User: Which surface of the target does the binder cover? The target is an Hpt domain-containing protein from a Bacteroidales bacterium, and the binder is an antibody Fv.

Target: MNRKFKYVKLSYLKELSEESNDFIAEMINIFIRQVPVYITNMNKYLKDRNYEALNREAHTAKSSAMVFNMEETAEILKEIELTANDNNRNSISALISKAGNELNLACRELTDYLSEITNS

Starting binder: VH: QVHLVQSGAEVKKPGASVKVSCKASGYTFPNALMHWVRQAPGQRLEWMGWIIVGSGLTRYSQKFQDRVTITRDTSASTAYMELSSLRSEDTAVYYCALQRIGPGGPYIDIWGQGTMVTVSS VL: DIVMTQSPDSLAVSLGERATINCKSSQNLIGTRSGRNRLAWYQQKPGQPPKLLFYWASTRASGVPDRFSGSGSGTDFTLTISSLQAEDVAVYYCHQYSLNSNTFGGGTKVEIK

Co-folded model of the target and the binder:
């Protein structure tokens, strides 16, 4: 069964899991739980000018996105991780918003997929 | 940086159980896998199983599945491995090791210091 | 289960000379989706946990000296130390990794001749 995804590719996770639906479901559930935390924390750390924490959070979000092959989203998160400072805060805020929107849309795609692999 | 600190050495009699702890300090990913691997004196490393840090899902090697239980306490950042019905051939150093799931790939790169378990009558 | 066979069991090499360690897998380790070999190399010194040297067969882990190299594909893999140094005395293990299977080779002890 092939689901059409716009933001997500499952090829890495399916290979890693040896097509195990219980492992895939756990990875999806972890991602869905963490995305709101990433977005909240990145915005908070930017507001607080805590660039060390912002860079760590963006790095973590990037690594999580790459499990689902979200390459374009990962590039946005990489830019935040490597460039955020006092001189570009408005630009970084826009990048956080863009990455957050893509992450949220990915969560919707994965929620639909999760319901399919758990409805047997 | 993540560091894994394991509980101290244990001496057990045949038929007993042992529970080894592994505390993670520093940052860990909820999607990471904590592995347990043992090494008897002069022998190769043997994989026992893993647990997903953020969820508690486990997998065990076929050799150990009837005797091993891997658990975690997320509030303490600690994983546990319990091996029951101990025999003398279970004498080994037991390692926890962390595998992060991400762009670097699915490999084990962070190891605890090891816990010596001696089973003797 | 996948069987991992290392050769030789032990190897004595003069300081500054080349050490070559072979690892054979009973099954092809190339991931069908990724095209990457699911093989790692570890170094273990007495009383210490293993230290990762390579993953994906040939990708160097952080902090691993340039004199180490990993090569091979499919079922046959090689770890090479181009110029052995005193700190390289250790046992070396290959490792195939997957979700349900993790097999280590029997190890190769490297000593200074």
């Amino acid at each position: 069964m092939n689901r059409k995804f716009k933001y997500v590719k499952l090829s890495y996770l399916k290979e890693l899991s040896e097509e195990s639906n219980d492992f895939i479901a756990e990875m999806i559930n972890i991602f869905i739980r963490q995305v709101p935390v990433y977005i909240t924390n990145m915005n908070k750390y930017l507001k607080d000018r805590n660039y060390e924490a912002l860079n760590r959070e963006a790095h973590t979000a990037k690594s999580s996105a790459m499990v689902f092959n979200m390459e374009e989203t990962a590039e946005i998160l990489k830019e935040i991780e490597l460039t955020a400072n006092d001189n570009n805060r408005n630009s970084i805020s826009a990048l956080i918003s863009k990455a957050g929107n893509e992450l949220n849309l990915a969560c919707r795609e994965l929620t639909d997929y999760l319901s399919e692999i758990t409805n047997s | 940086q993540v560091h894994l600190v394991q509980s101290g050495a244990e001496v057990k009699k045949p038929g007993a159980s042992v529970k080894v702890s592994c505390k993670a300090s520093g940052y860990t990913f909820p999607n990471a896998l904590m592995h347990w691997v043992r090494q008897a004196p002069g022998q190769r490393l043997e994989w026992m199983g893993w647990i997903i840090v953020g969820s508690g899902l486990t997998r065990y090697s076929q050799k150990f599945q009837d005797r091993v239980t891997i658990t975690r306490d997320t509030s303490a950042s600690t994983a546990y491995m319990e091996l029951s019905s101990l025999r003398s051939e279970d004498t080994a150093v037991y390692y926890c090791a962390l595998q992060r799931i991400g762009p670097g790939g699915p490999y084990i790169d962070i190891w605890g210091q090891g816990t010596m378990v001696t089973v003797s009558s | 289960d996948i069987v991992m066979t290392q050769s030789p069991d032990s190897l004595a090499v003069s300081l500054g000379e080349r050490a070559t360690i072979n690892c054979k897998s009973s099954q092809n380790l190339i991931g069908t989706r990724s095209g990457r070999n699911r093989l790692a190399w570890y170094q273990q010194k007495p009383g210490q946990p293993p230290k990762l040297l390579f993953y994906w067969a040939s990708t160097r882990a952080s902090g691993v000296p340039d004199r180490f190299s990993g090569s091979g594909s499919g079922t046959d893999f090689t770890l090479t130390i181009s110029s052995l140094q005193a700190e390289d005395v250790a046992v070396y293990y290959c490792h195939q990794y997957s979700l349900n299977s993790n097999t280590f080779g029997g190890g190769t002890k490297v000593e200074i001749k």

Reply: It covers a mostly helical face, with hydrophobic Leu16, Phe23, Met27 and Val67, acidic Glu15, Glu18 and Glu26, and polar Thr60 and Ser63. Nothing here has been made or measured; structures and binding effects are all predictions. Numbering is sequential along each chain. Binder residues are marked heavy or light, and the rest are the target's.

User: Light Ser98 hydrogen-bonds to Glu18. With light Ser98Thr, would you expect a stronger or weaker binder?

Reply: Neither; predicted binding is comparable. Threonine only grazes Glu18, and light Leu99 loses its backbone bond there, so these bonds seem dispensable.

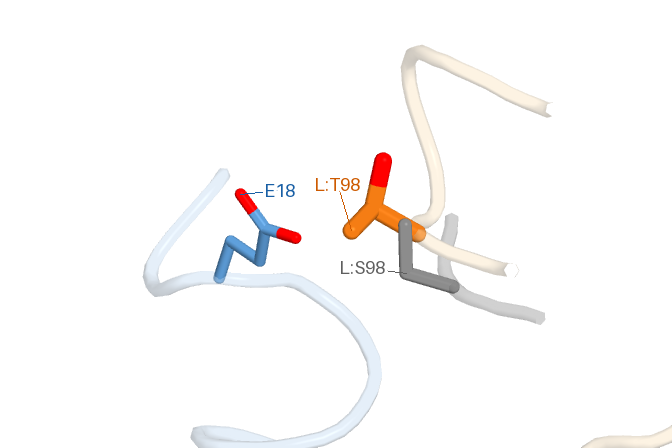
Light Ser98Thr beside Glu18, with the old side chain gray, the new one orange and target residues blue. Here and below, any dashes link polar atoms that lie close in one sampled model; the text goes by what most predictions agree on, which may be fewer bonds.

User: Heavy Leu57 rests against Asp22, Phe23 and Glu26. How does heavy Leu57Phe change predicted affinity?

Reply: It probably leaves it unchanged. The ring touches only Glu26, and extra hydrophobic bulk may offer little beside a carboxylate.

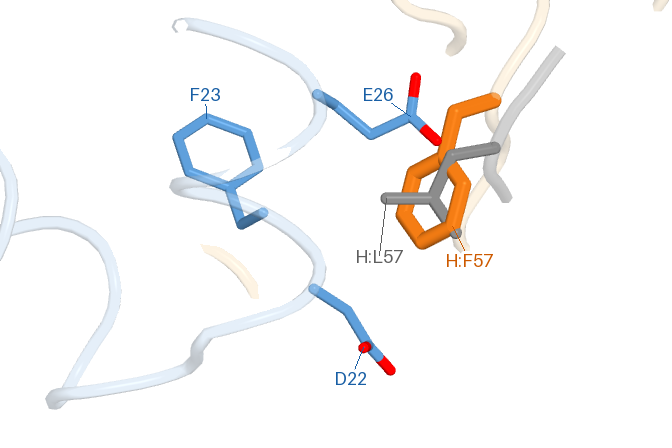
Heavy Leu57Phe with Asp22, Phe23 and Glu26.

User: Heavy Phe29 lies against Thr60 and Ser63. Tell me whether heavy Phe29Val affects binding.

Reply: It seems to: modelled binding weakens. Valine keeps the same partners, so the contacts don't explain it, though it may cover the helix less fully than a ring.

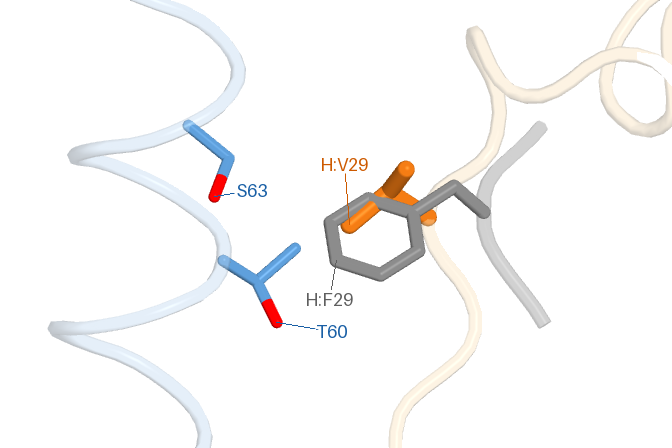
Heavy Phe29Val with Thr60 and Ser63.

User: Heavy Gly102 hydrogen-bonds to Tyr12 through its backbone. Is binding impaired by heavy Gly102Met?

Reply: No, it's predicted to be preserved. Methionine keeps that bond, which needs no particular side chain, and adds no steady contact.

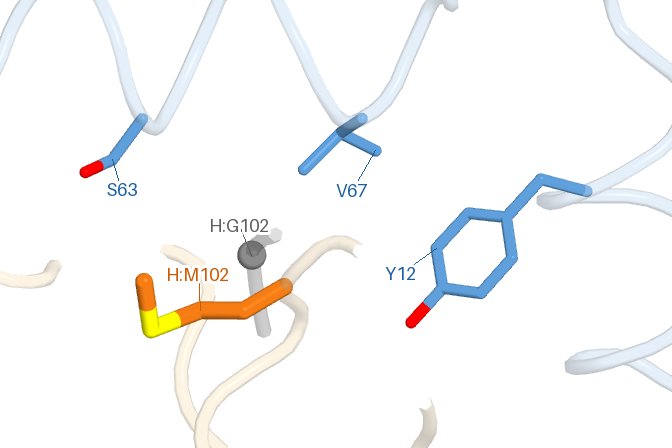
Heavy Gly102Met with Tyr12, Ser63 and Val67.

User: Heavy Ile101 touches Leu16 and Val67, and light Ser34 hydrogen-bonds to Glu15. Say we engineered in heavy Ile101Leu + light Ser34His. Gain, loss, or no real change?

Reply: No real change is predicted. Leucine trades Val67 for Met27, and histidine keeps the bonds to Glu15. The mutant probably holds level because both preserve the local chemistry.

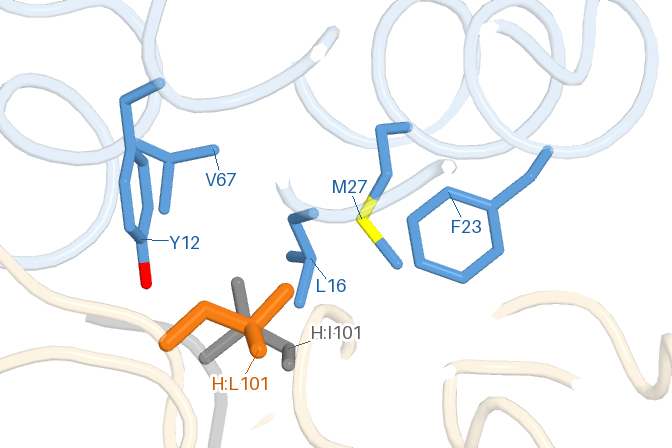
Heavy Ile101Leu with Leu16, Met27 and Val67.

User: Heavy Arg59 bonds to Ser20 and forms a salt bridge with Asp22, while light Ser34 holds Glu15. Classify the effect of heavy Arg59Asn + light Ser34Arg as increased, decreased or unchanged binding.

Reply: Decreased, by prediction. The binder adopts a different pose, with the asparagine making no lasting contact and the new arginine just brushing Asp22. Losing either set of polar links could be responsible.

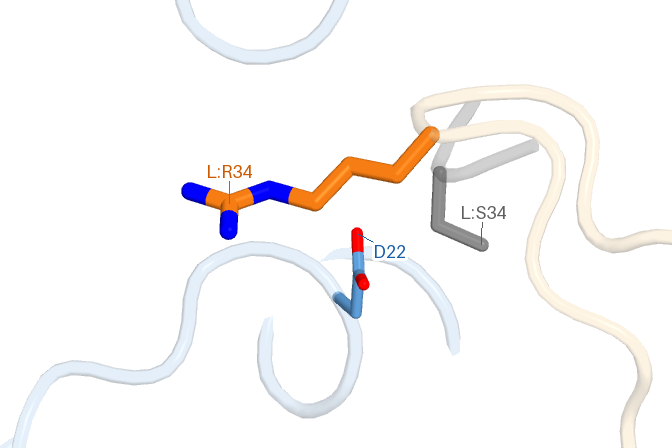
Light Ser34Arg near Asp22, with the old binder laid onto the new pose.

User: Heavy Leu33 sits against Phe23, and light Ser34 bonds to Glu15. Would heavy Leu33Phe + light Ser34Asp make a stronger or weaker binder?

Reply: Much weaker, as modelled. The pose shifts, the phenylalanine meets Leu16 instead, and the aspartate has no stable partner. Crowding near Phe23 and repulsion from Glu15 are both plausible, and this mutant cannot separate them.

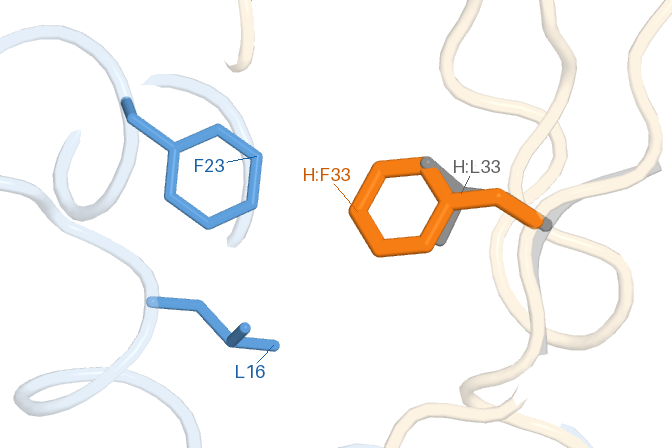
Heavy Leu33Phe with Leu16 and Phe23, the old binder overlaid on the new pose.

User: Heavy Pro103 touches Ser63 and Met66, and heavy Leu57 touches Asp22, Phe23 and Glu26. How does heavy Leu57Phe + Pro103Tyr change affinity?

Reply: Expected affinity stays about level. The phenylalanine again meets only Glu26, and the tyrosine only Met66. Both sites seem to accept a ring without profiting from it.

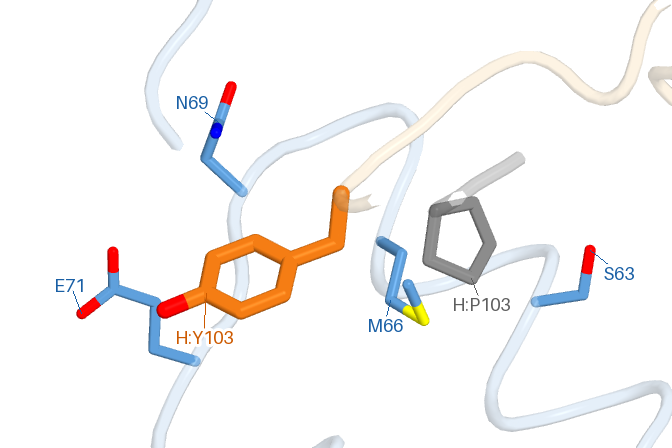
Heavy Pro103Tyr with Ser63, Met66 and Asn69.

User: Heavy Ser55 hydrogen-bonds to Glu26. Light Leu99 touches Ser17, Glu18 and Phe23. Does heavy Ser55Glu + light Leu99Phe affect binding?

Reply: It seems to: predicted binding weakens sharply. The glutamate forms a salt bridge with Arg33 but sits close to like-charged Glu26. The phenylalanine spreads onto Leu16 and Ser20, while light Ser98 lets go of Glu18. Repulsion is a likely cause, though the ring may contribute.

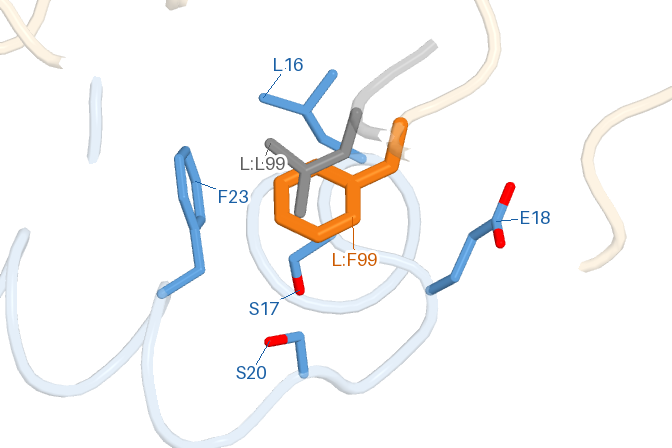
Light Leu99Phe with Leu16, Ser17, Glu18, Ser20 and Phe23.

User: Heavy Pro30 nestles against Ile30 and Gln34. Is binding impaired by heavy Pro30Thr?

Reply: Yes, in the prediction. Threonine makes no steady contact, the pose shifts, and heavy Asn31 leaves Met27 and Ile30. Proline's rigidity probably holds this loop in shape.

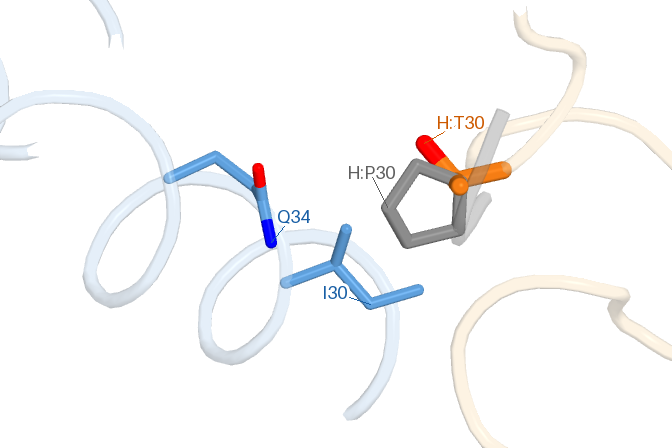
Heavy Pro30Thr with Ile30 and Gln34.

User: Light Ser34 bonds to Glu15, and light Leu99 touches Ser17, Glu18 and Phe23. Say we made light Ser34Ala + Leu99Tyr. Gain, loss, or no real change?

Reply: A predicted loss. Alanine touches Glu15 without bonding, and tyrosine gives up Glu18 while reaching Ser20 and hydrogen-bonding to Asp22. The missing Glu15 bonds or the bulkier ring could each account for it.

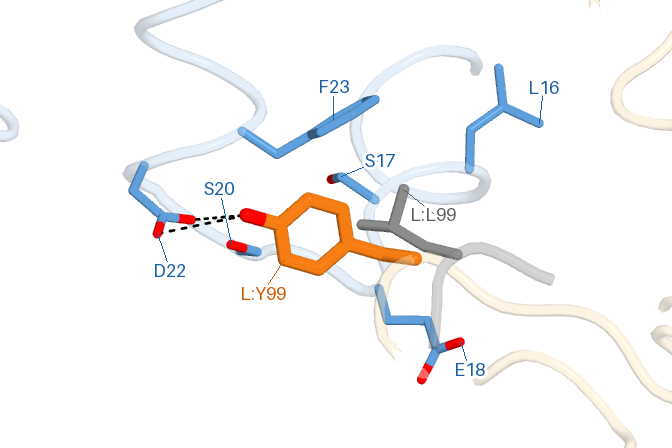
Light Leu99Tyr with Ser17, Glu18, Ser20, Asp22 and Phe23.

User: Heavy Leu57 lies against Asp22, Phe23 and Glu26. How would you classify the effect of heavy Leu57Asn?

Reply: Predicted binding is increased, making this mutant the best design so far. Asparagine hydrogen-bonds to Glu26, and a polar amide probably suits that acid better than leucine or phenylalanine. Elsewhere, heavy Tyr27 and Phe29 reach His59, while heavy Arg59 loses its salt bridge. Heavy Leu57Asn is carried forward.

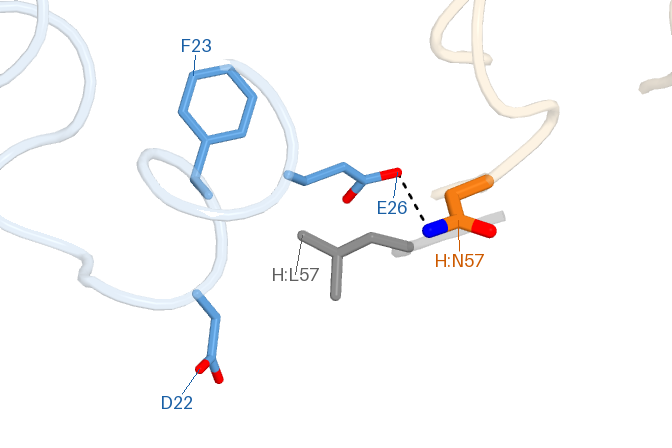
Heavy Leu57Asn with Asp22, Phe23 and Glu26.

User: In that design, heavy Gln99 only skims Leu16. Would adding heavy Gln99Glu give a stronger or weaker binder?

Reply: Weaker, by prediction. Glutamate also just skims Leu16, and heavy Ile101 loses contact with Phe23. A charge may be costly beside this hydrophobic patch.

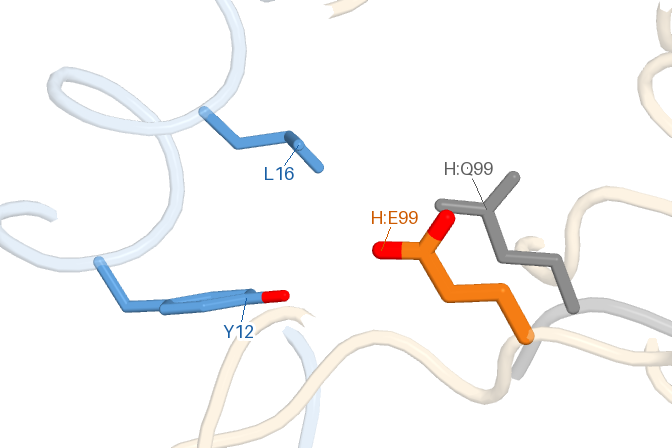
Heavy Gln99Glu with Tyr12 and Leu16.

User: Light Leu99 now rests on Ser17 and Phe23. How does light Leu99Arg change affinity?

Reply: It probably lowers computed affinity. Arginine keeps only Phe23 and finds no salt bridge, while heavy Leu33 and Ile101 come away from that ring. A compact hydrophobic side chain seems to fit better.

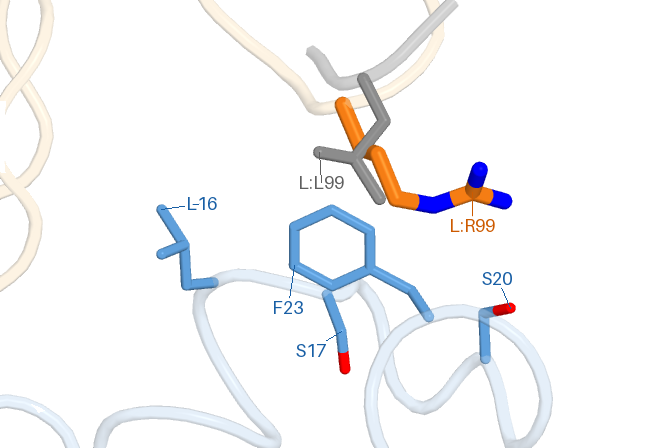
Light Leu99Arg with Ser17 and Phe23.

User: Heavy Asn31 bonds to the Met27 backbone and touches Ile30 and Val67, while heavy Pro106 touches Leu16. Tell me whether heavy Asn31Tyr + Pro106Asn affects binding.

Reply: It doesn't appear to, as modelled. The tyrosine extends to Phe31 and Ser64, and the new asparagine bonds to Tyr12. Losses may offset this: heavy Leu33 leaves Phe23, and heavy Ile101 leaves Leu16.

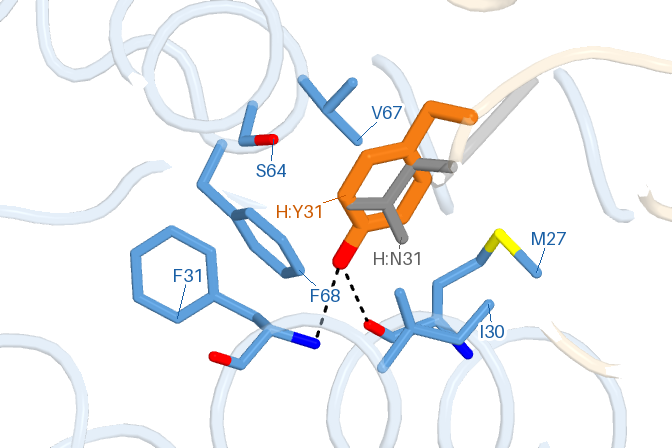
Heavy Asn31Tyr with Met27, Ile30, Phe31, Ser64 and Val67.

User: Heavy Phe29 now lies against His59 and Ser63, and heavy Pro106 against Leu16. Is binding impaired by heavy Phe29Tyr + Pro106Gly?

Reply: Not at all; it's predicted to be enhanced, and both edits join the best design so far. Tyrosine keeps the ring's contacts and adds a hydrogen bond to His59. Glycine hardly touches Tyr12, but may let its loop resettle, as heavy Pro103 reaches Asn69. Heavy Tyr27 also bonds to Asn55. Neither edit can be credited alone.

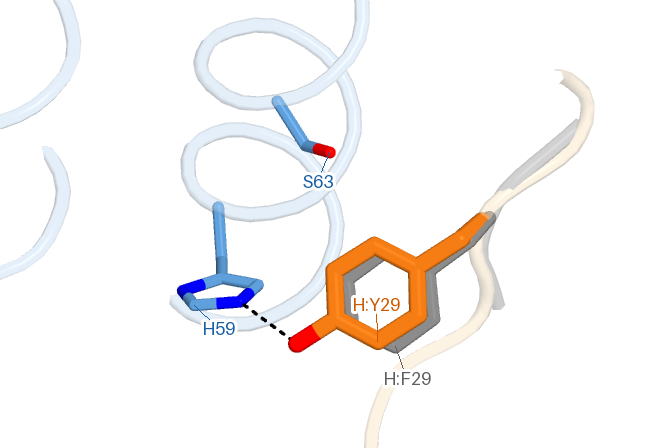
Heavy Phe29Tyr with His59 and Ser63.

User: Which design is best overall?

Reply: The one with heavy Phe29Tyr + Leu57Asn + Pro106Gly. It is predicted to bind far better than the start, with a confidently modelled interface.

Final binder: VH: QVHLVQSGAEVKKPGASVKVSCKASGYTYPNALMHWVRQAPGQRLEWMGWIIVGSGNTRYSQKFQDRVTITRDTSASTAYMELSSLRSEDTAVYYCALQRIGPGGGYIDIWGQGTMVTVSS VL: DIVMTQSPDSLAVSLGERATINCKSSQNLIGTRSGRNRLAWYQQKPGQPPKLLFYWASTRASGVPDRFSGSGSGTDFTLTISSLQAEDVAVYYCHQYSLNSNTFGGGTKVEIK

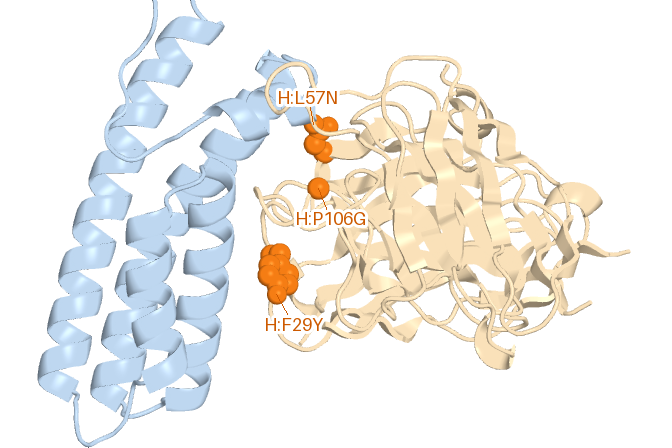
The whole final complex, with the target pale blue, the binder pale orange and side chains that differ from the start as orange spheres.

User: What does this target want from a binder?

Reply: The predictions favor hydrophobic cover for Phe23, Leu16 and Val67, supplied by heavy Leu33, Trp50, Ile52 and Ile101 and light Leu99. They favor an aromatic ring at heavy 29 against His59 and Ser63, with heavy Pro30 beside it.

Along the acidic edge, they favor neutral hydrogen-bond donors: light Ser34 at Glu15, and heavy Ser55 and Asn57 near Glu26, although the asparagine's bond does not persist in the final model. Heavy 102 and 103 tolerate larger side chains.

They disfavor valine at heavy 29, threonine at heavy 30, glutamate at heavy 99 and arginine at light 99. On the less certain evidence of paired edits, they also argue against acids facing Glu15 or Glu26, rings at heavy 33 or light 99, and asparagine at heavy 59.